# Reading the interface of a minibinder against an addiction module killer protein

The target was an addiction module killer protein from Hyphomicrobiales bacteria, and the sequence used here may represent a single domain of it.

Target sequence: MKKVVDRPKKTIVAEFYQTPRGKEPVREWLKTMTFDERKAISTDVRTTEYGWPLGMPTCDSFGDGLWEVRTSLSDKIARVFFYMEGSRMILLHGIIKKDQVPPKVDVDTARDRKRESERRLEQLKKKKERKK

The site stretched across the target's N-terminal segment, one face of a helix, and the loop following that helix. The starting design was an 82-residue minibinder that met this surface with its second and third helices.

Starting binder sequence: GIEEQIEETIRKADEILAKMIEIYEEMKSENPELAPEILEYVLVAKKLNQIYFPRGNLYPLQKVLEIHESWLEYIKEEVANQ

Computed backbone of the complex, before any changes:
């Protein structure tokens, strides 16, 4: 007689930030990666989904709830910026650079997307509460 | 003490990873539909070990071991159900 064991749950679940026009910049960015690069980046995101918030050395905070997942790729670093909405890991912006510190323009892009995403999700919550 | 607990936790997590790899290798031919899911767990388990073993902090290592244990339990039941 076989037992049903539920698939182990992730602590948080990654989702792609969606622009107002419906584009998903991180999803499209991942498509531009080589197979090996995409696999390495996706594994680190998946590892974060299971390991959050265990003091992940591949995750850094920028303050105000903005985080990054770093993936070492030979001679460069991939960075996926995200923030947390409850248990949702919202993936905002992805870059590959040789620099040890992410460029200010990319951090600002991620912050702008975080604010836009937060406003949209908050408005959806308010609509849901009024209809209940 | 703490150092012995750390070493034992690392050994157990390594043993589970080795077992999951063994099951994956068997399932590549015996159950090609399950094998990719097992591989996903193997890859993440390898990464968690790589991240936390050198840091030597007992509490995060114990959580890593718990995750490995839940994956192995699930994998064994799925194999038993095939």
């Amino acid at each position: 007689m076989k037992k049903v064991v539920d698939r182990p749950k992730k602590t948080i679940v990654a989702e792609f930030y969606q622009t107002p026009r419906g584009k998903e910049p991180v999803r499209e960015w991942l498509k531009t990666m080589t197979f090996d690069e995409r696999k390495a980046i996706s594994t680190d995101v998946r590892t974060t989904e299971y390991g959050w918030p265990l003091g992940m050395p591949t995750c850094d905070s920028f303050g105000d709830g903005l985080w990054e997942v770093r993936t070492s790729l030979s001679d460069k670093i991939a960075r996926v910026f995200f923030y947390m909405e409850g248990s949702r890991m919202i993936l905002l912006h992805g870059i590959i650079k040789k620099d040890q510190v992410p460029p200010k323009v990319d951090v600002d892009t991620a912050r702008d997307r975080k604010r836009e995403s937060e406003r949209r999700l908050e408005q959806l919550k308010k609509k849901k509460e009024r209809k209940k | 003490g703490i150092e012995e607990q750390i070493e034992e936790t690392i050994r157990k997590a390594d043993e589970i990873l080795a077992k999951m790899i063994e099951i994956y290798e068997e399932m590549k031919s015996e159950n090609p539909e399950l094998a990719p899911e097992i591989l996903e767990y193997v890859l993440v388990a390898k990464k968690l070990n790589q991240i936390y073993f050198p840091r030597g902090n007992l509490y995060p290592l114990q959580k890593v071991l718990e995750i490995h244990e839940s994956w192995l339990e699930y994998i064994k039941e799925e194999v038993a159900n095939q």

On the target, the N-terminal part of the site ran from Lys2 to Pro8, the helix displayed Asp44, Arg46, Thr47 and Tyr50, and the loop carried Leu54. All structures and binding effects described here were computed, and none was measured in an experiment.

At each step, a script made one or more substitutions in the parent, meaning the best design up to that point, and the variant was compared with that parent.

## 1. Tyrosine in place of Lys47

The binder's Lys47, on helix 2, formed a salt bridge with the target's Asp44 and rested against its Thr47. All told, the variant with tyrosine here was predicted to bind far more weakly.

It could not be placed on the target with confidence, so its contacts were unknown. Tyrosine is bulky and uncharged, and it probably suited the space beside an aspartate much less than a flexible, positive lysine did. The starting design remained the parent.

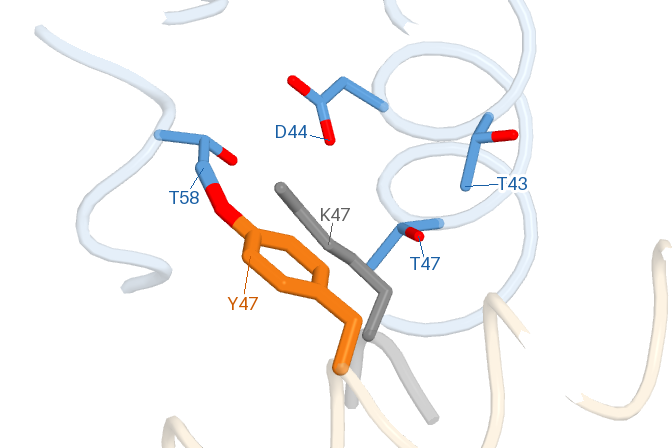
Tyrosine in place of Lys47 near the target's Asp44 and Thr47, with the old side chain in gray, the new one in orange and target residues in blue. Throughout, dashed lines are the polar contacts of just the one model drawn; some don't hold up in repeat predictions, and the text doesn't count them.

## 2. Tyrosine in place of Glu40

Glu40, also on the binder's helix 2, lay against the target's Arg46. Giving the binder tyrosine here resulted in a predicted loss of binding.

The new ring still touched Arg46, so contact alone was apparently not enough. A negative side chain may have been the better neighbour for the positive arginine. The parent kept Glu40.

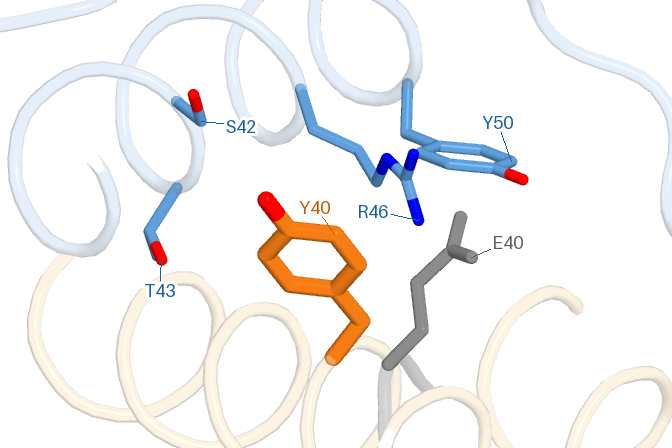
Tyrosine in place of Glu40, beside the target's Thr43, Arg46 and Tyr50.

## 3. Serine in place of Glu77, glutamate in place of Ala80

Both positions lay toward the end of the binder's helix 3. Glu77 touched the target's Val5, while Ala80 had no lasting contact. The double variant's predicted affinity for the target increased.

Ser77 stayed against Val5 and added a hydrogen bond to the backbone of the target's Lys3, whereas Glu80 found no steady partner. A small hydroxyl side chain is well suited to approaching an exposed backbone, though this step alone could not divide the credit. Both substitutions passed into the new parent.

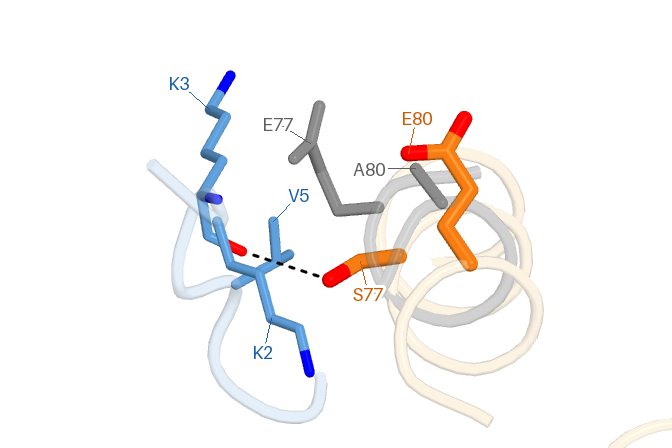
Serine in place of Glu77 and glutamate in place of Ala80, with the target's Lys2, Lys3 and Val5.

## 4. Valine in place of both Ile67 and Tyr74

On the binder's helix 3, Ile67 leaned on the target's Tyr50. Tyr74 lay along the target's Val5, Asp6, Arg7 and Pro8, and hydrogen-bonded to Arg7. The binder received valine at both positions, and what followed for modelled binding was severe impairment.

No reliable bound arrangement emerged. A short, branched valine could hardly cover the stretch that the tyrosine ring had spanned, which offered a plausible explanation, but the paired change left the cause open. Neither substitution was kept.

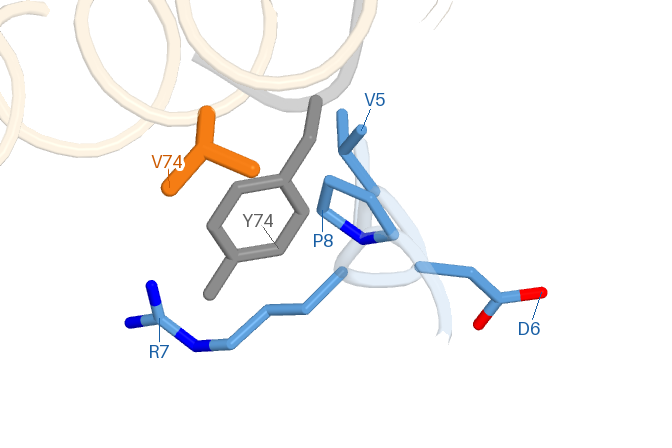
Valine in place of Tyr74, with the target's Val5, Asp6, Arg7 and Pro8.

## 5. Valine in place of Glu37, asparagine in place of Leu48

On the binder's helix 2, Glu37 made a salt bridge with the target's Arg7, and Leu48 sat against the target's Thr47. Relative to the parent, the valine and asparagine pair was predicted to be strongly detrimental to binding.

Val37 had no stable contact, and Asn48 only grazed Thr47. On helix 3, Ile67 also parted from the target's Tyr50, and Ser70 from its Pro8. Losing the charge pair, the hydrophobic contact or both may have shifted how the binder sat. The parent was unchanged.

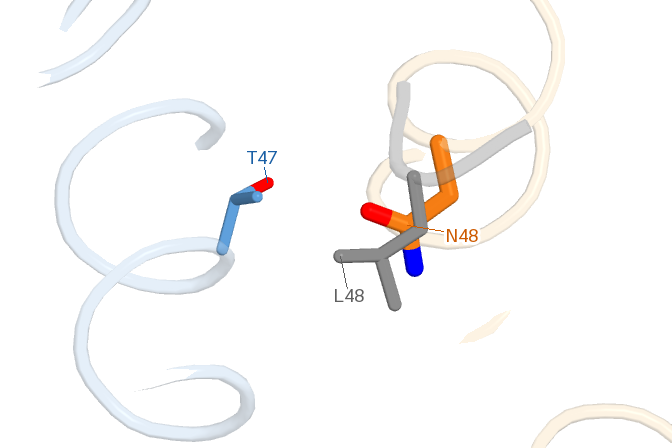
Asparagine in place of Leu48, next to the target's Thr47.

## 6. Glutamine in place of Glu40, glutamate in place of Tyr74

In this parent, Glu40 lay against the target's Arg46 and formed a salt bridge with it, while Tyr74 covered the target from Val5 to Pro8. All told, the variant carrying glutamine and glutamate was expected to bind far more weakly.

Its position on the target was too uncertain to read contacts from. Glutamine removed a negative charge beside Arg46, and glutamate removed a broad aromatic surface, so either could have contributed. The variant was set aside.

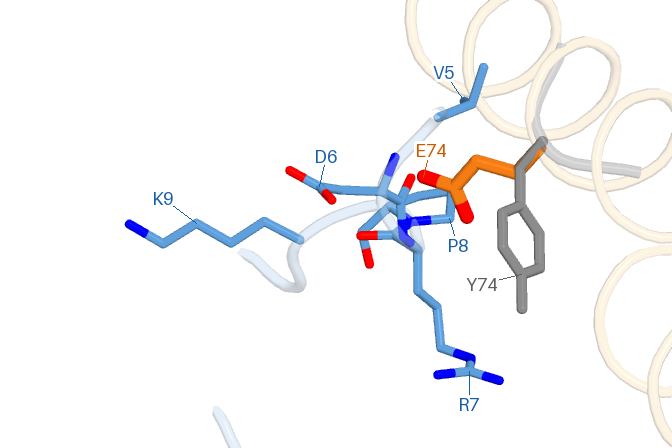
Glutamate in place of Tyr74, with the variant laid onto the parent's pose beside the target's Val5 through Lys9.

## 7. Tryptophan in place of Tyr74

This time the binder's Tyr74, with its hydrogen bond to Arg7 and its contacts along the target's N-terminal segment, was changed alone. Taking on tryptophan resulted in essentially no change in predicted binding.

Trp74 still covered the target's Val5, Arg7 and Pro8, but lacked the hydrogen bond and the Asp6 contact. Together with steps 4 and 6, this suggested that a large ring mattered more here than the hydroxyl. Tyr74 stayed in the parent.

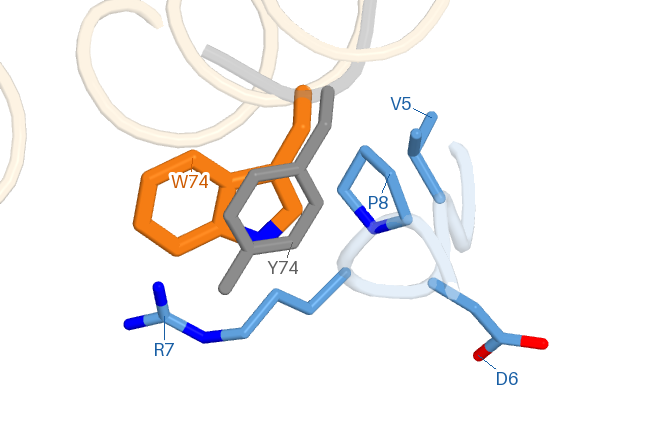
Tryptophan in place of Tyr74, alongside the target's Val5, Asp6, Arg7 and Pro8.

## 8. Phenylalanine in place of Tyr52

Tyr52, on the binder's helix 2, pressed against the target's Leu54 and hydrogen-bonded to its backbone. The phenylalanine variant's computed affinity rose.

Phe52 kept the Leu54 contact without the hydrogen bond, and the binder's Ile51 and Arg55 both lost touch with the target's Pro57. These contacts did not explain the gain. One possibility was that pulling the hydroxyl out of water had cost more than its hydrogen bond repaid. This variant became the parent.

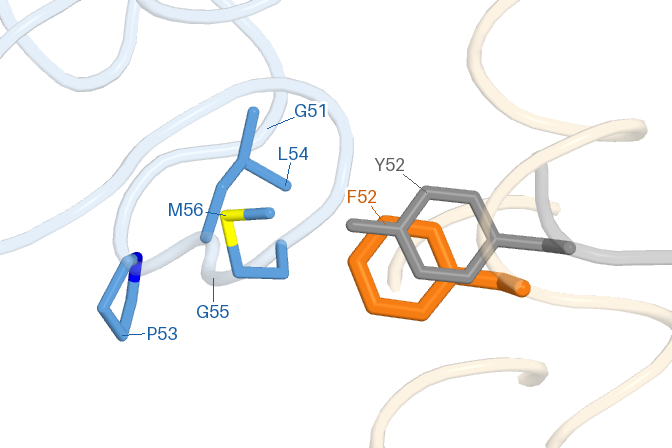
Phenylalanine in place of Tyr52, by the target's Pro53, Leu54, Gly55 and Met56.

## 9. Glutamine in place of Asn81

Asn81, near the binder's C-terminus, touched the target's Lys2 and hydrogen-bonded to it through its own backbone. The side chain was lengthened to glutamine, and what followed for predicted binding was no appreciable effect.

Gln81 made no persistent contact with the target. Helix ends and chain termini are often mobile, which may be why the Lys2 interaction seemed to count for little. The parent retained Asn81.

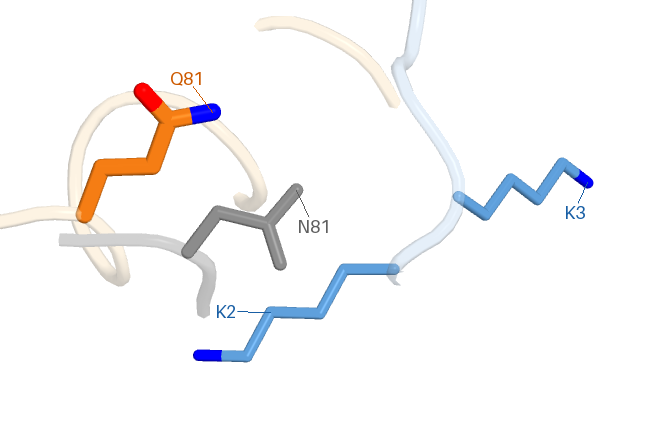
Glutamine in place of Asn81, near the target's Lys2 and Lys3.

## 10. Tyrosine in place of Asn81

The same binder asparagine, beside the target's Lys2, was next exchanged for tyrosine. Relative to the parent, this substitution was predicted to be about neutral for binding.

Tyr81 rested on Lys2 without the backbone hydrogen bond. With a longer amide and an aromatic ring both tolerated, the position appeared to ask little of its side chain. Asn81 again stayed.

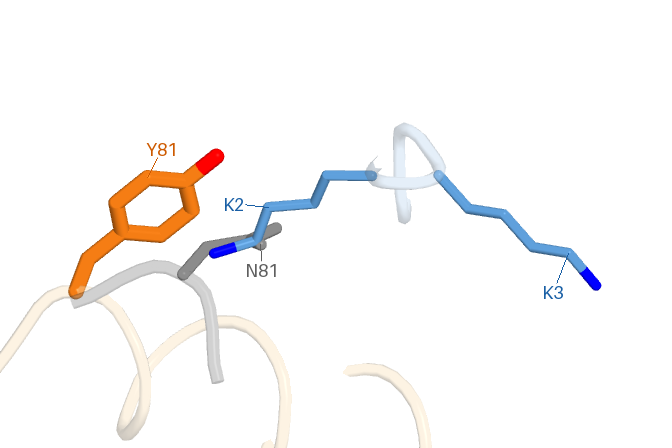
Tyrosine in place of Asn81, near the target's Lys2 and Lys3.

## 11. Lysine in place of Tyr41

Tyr41, on the binder's helix 2, only brushed the target's Arg7 and Tyr50. All told, the lysine variant was modelled as binding more weakly.

Lys41 held no steady contact. The binder's Ile67 now reached the target's Pro8, but Tyr74 and Ser77 came away from the target's Val5, and Asn81 no longer rested on its Lys2. The ring may have helped seat the N-terminal segment despite its light contacts, and a positive charge near Arg7 may have added repulsion. Lysine was not carried forward.

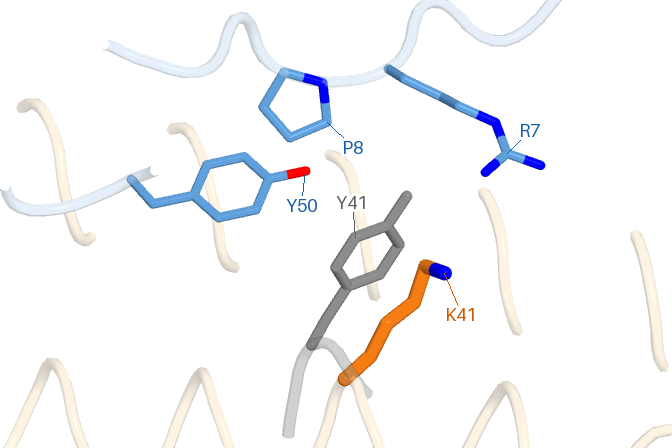
Lysine in place of Tyr41, with the target's Arg7, Pro8 and Tyr50.

## 12. Glutamine in place of Lys12

Lys12 sat on the binder's helix 1 and had no regular contact with the target. Putting glutamine there left predicted binding about where it had been.

Gln12 did not engage the target either, as would be expected for a polar exchange away from the interface. The parent stood.

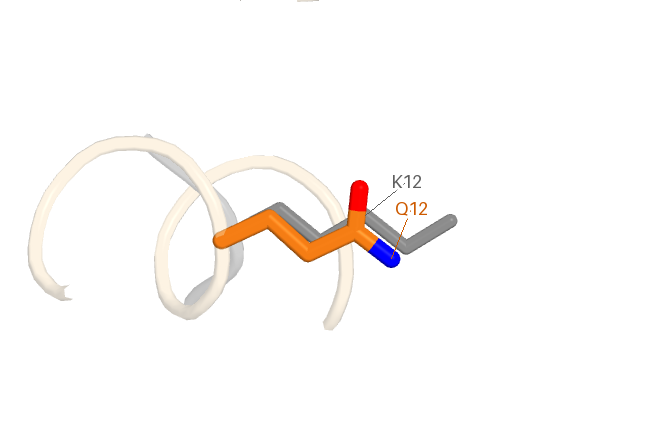
Glutamine in place of Lys12, with no target residue close enough to be drawn.

## 13. Phenylalanine in place of Trp71

Trp71, on the binder's helix 3, nestled against the target's Pro8 and Tyr50, where the N-terminal segment met the helix. The phenylalanine variant's predicted affinity increased.

Phe71 kept both partners, and the binder's Tyr41 now settled against Pro8 too. The smaller ring probably preserved the hydrophobic contact while leaving room for its neighbours to fit more closely. Phe71 joined the parent.

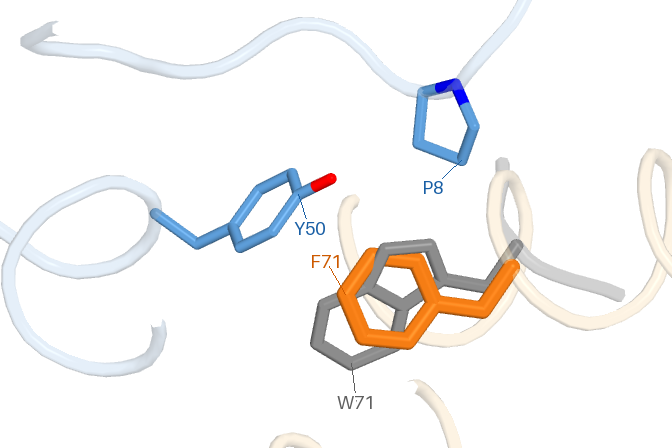
Phenylalanine in place of Trp71, beside the target's Pro8 and Tyr50.

## 14. Alanine in place of Glu80

The binder's Glu80, acquired in step 3, still had no steady partner on the target. It was changed back to alanine, and what followed for computed binding was no real difference.

Ala80 likewise made no lasting contact, and a contact between the binder's Leu39 and the target's Lys39 disappeared at no evident cost. This reversal pointed to Ser77 as the likely source of the gain in step 3. The parent kept Glu80.

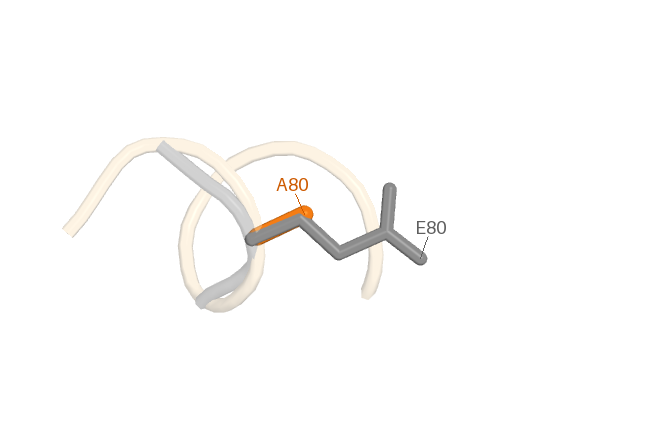
Alanine in place of Glu80, with no target residue near enough to be shown.

## 15. Serine in place of Lys47

The binder's Lys47 still paired with the target's Asp44 and lay against its Thr47. Relative to the parent, serine here was predicted to be detrimental to binding.

Ser47 touched Thr47 and hydrogen-bonded to it, but the salt bridge was gone. Contacts with the target's loop rearranged, the binder's Leu39 left the target's Lys39, and Ser77 lost its hydrogen bond to the target's Lys3. Both serine and tyrosine removed the positive charge facing Asp44, which was probably their shared problem, and tyrosine's bulk may have explained its larger penalty. Lys47 was retained.

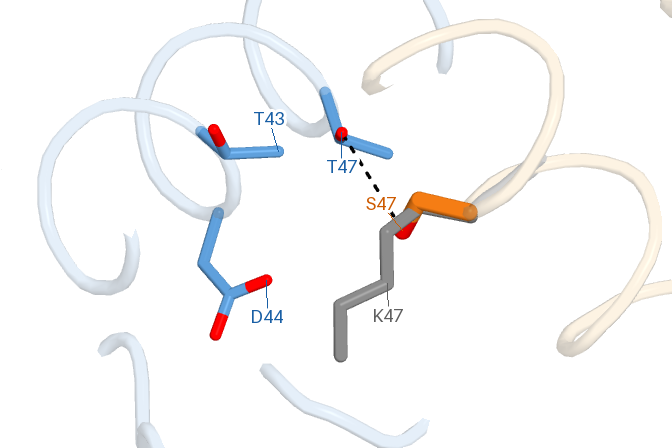
Serine in place of Lys47, with the target's Thr43, Asp44 and Thr47.

## 16. Methionine in place of Tyr41

In this parent, the binder's Tyr41 rested on the target's Pro8. All told, the methionine variant was predicted to bind less tightly.

Met41 touched both Arg7 and Pro8, and some packing was gained elsewhere. However, the binder lost the hydrogen bonds from Tyr74 to the target's Arg7 and from Arg55 to the backbone of its Met56. Since lysine and methionine are both flexible and both fell short, a rigid ring seemed to be the useful feature. Tyr41 stayed.

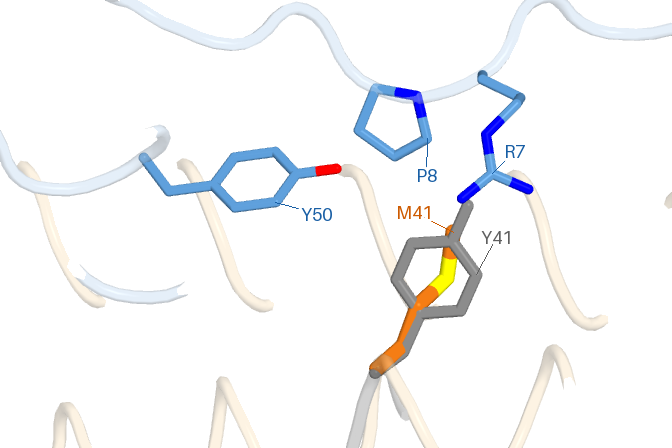
Methionine in place of Tyr41, with the target's Arg7, Pro8 and Tyr50.

## 17. Valine in place of Ile67

The binder's Ile67, which leaned on the target's Tyr50, was now shortened on its own. Taking on valine resulted in no meaningful change in predicted binding.

Val67 still reached Tyr50. Although the parent had changed since step 4, this suggested that the large loss there came mainly from replacing Tyr74. The parent kept Ile67.

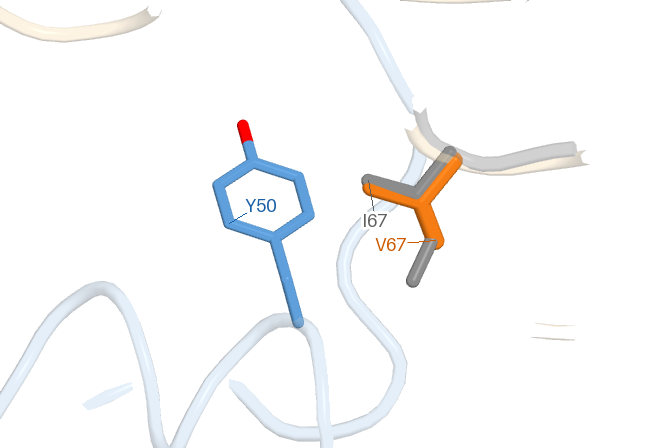
Valine in place of Ile67, next to the target's Tyr50.

## What this target wants from a binder

The best design overall was the one made in step 13. It carried Phe52, Phe71, Ser77 and Glu80, had a confidently modelled interface, and was predicted to bind far better than the starting design.

Final binder sequence: GIEEQIEETIRKADEILAKMIEIYEEMKSENPELAPEILEYVLVAKKLNQIFFPRGNLYPLQKVLEIHESFLEYIKSEVENQ

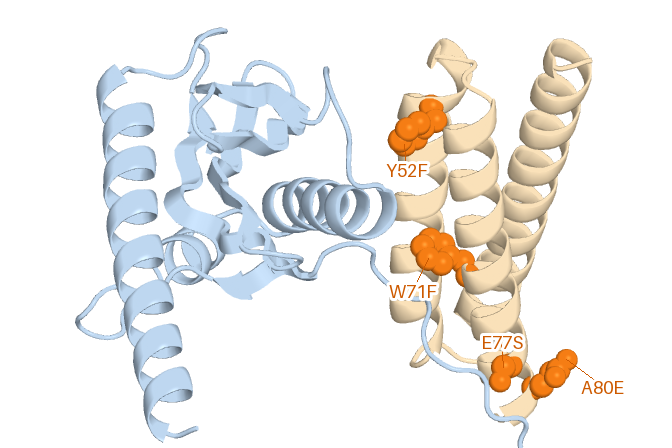
The whole final complex, with the target in pale blue, the binder in pale orange and the side chains that differ from the start as orange spheres.

Around the target's Pro8, the predictions favored a cluster of aromatic binder residues, with tyrosine at 41, phenylalanine over tryptophan at 71, and either tyrosine or tryptophan at 74. They also favored phenylalanine over tyrosine at 52, against the target's Leu54, and apparently a small serine at 77, within reach of the backbone of its Lys3.

Along the target's helix, they favored complementary charges, with the binder's Lys47 facing Asp44 and its Glu40 near Arg46, although that last contact was not steady in the final model. The binder's acidic Glu37 and hydrophobic Leu48 also looked worth keeping, but were only tested together. Binder positions 12, 67, 80 and 81 tolerated the alternatives tried.

The predictions argued against removing the charge at 47, putting tyrosine at 40, using a flexible chain at 41, or giving up the ring at 74. Nor did they reward every hydrogen bond: Ser47 gained one and fared worse, while Phe52 gave one up and fared better.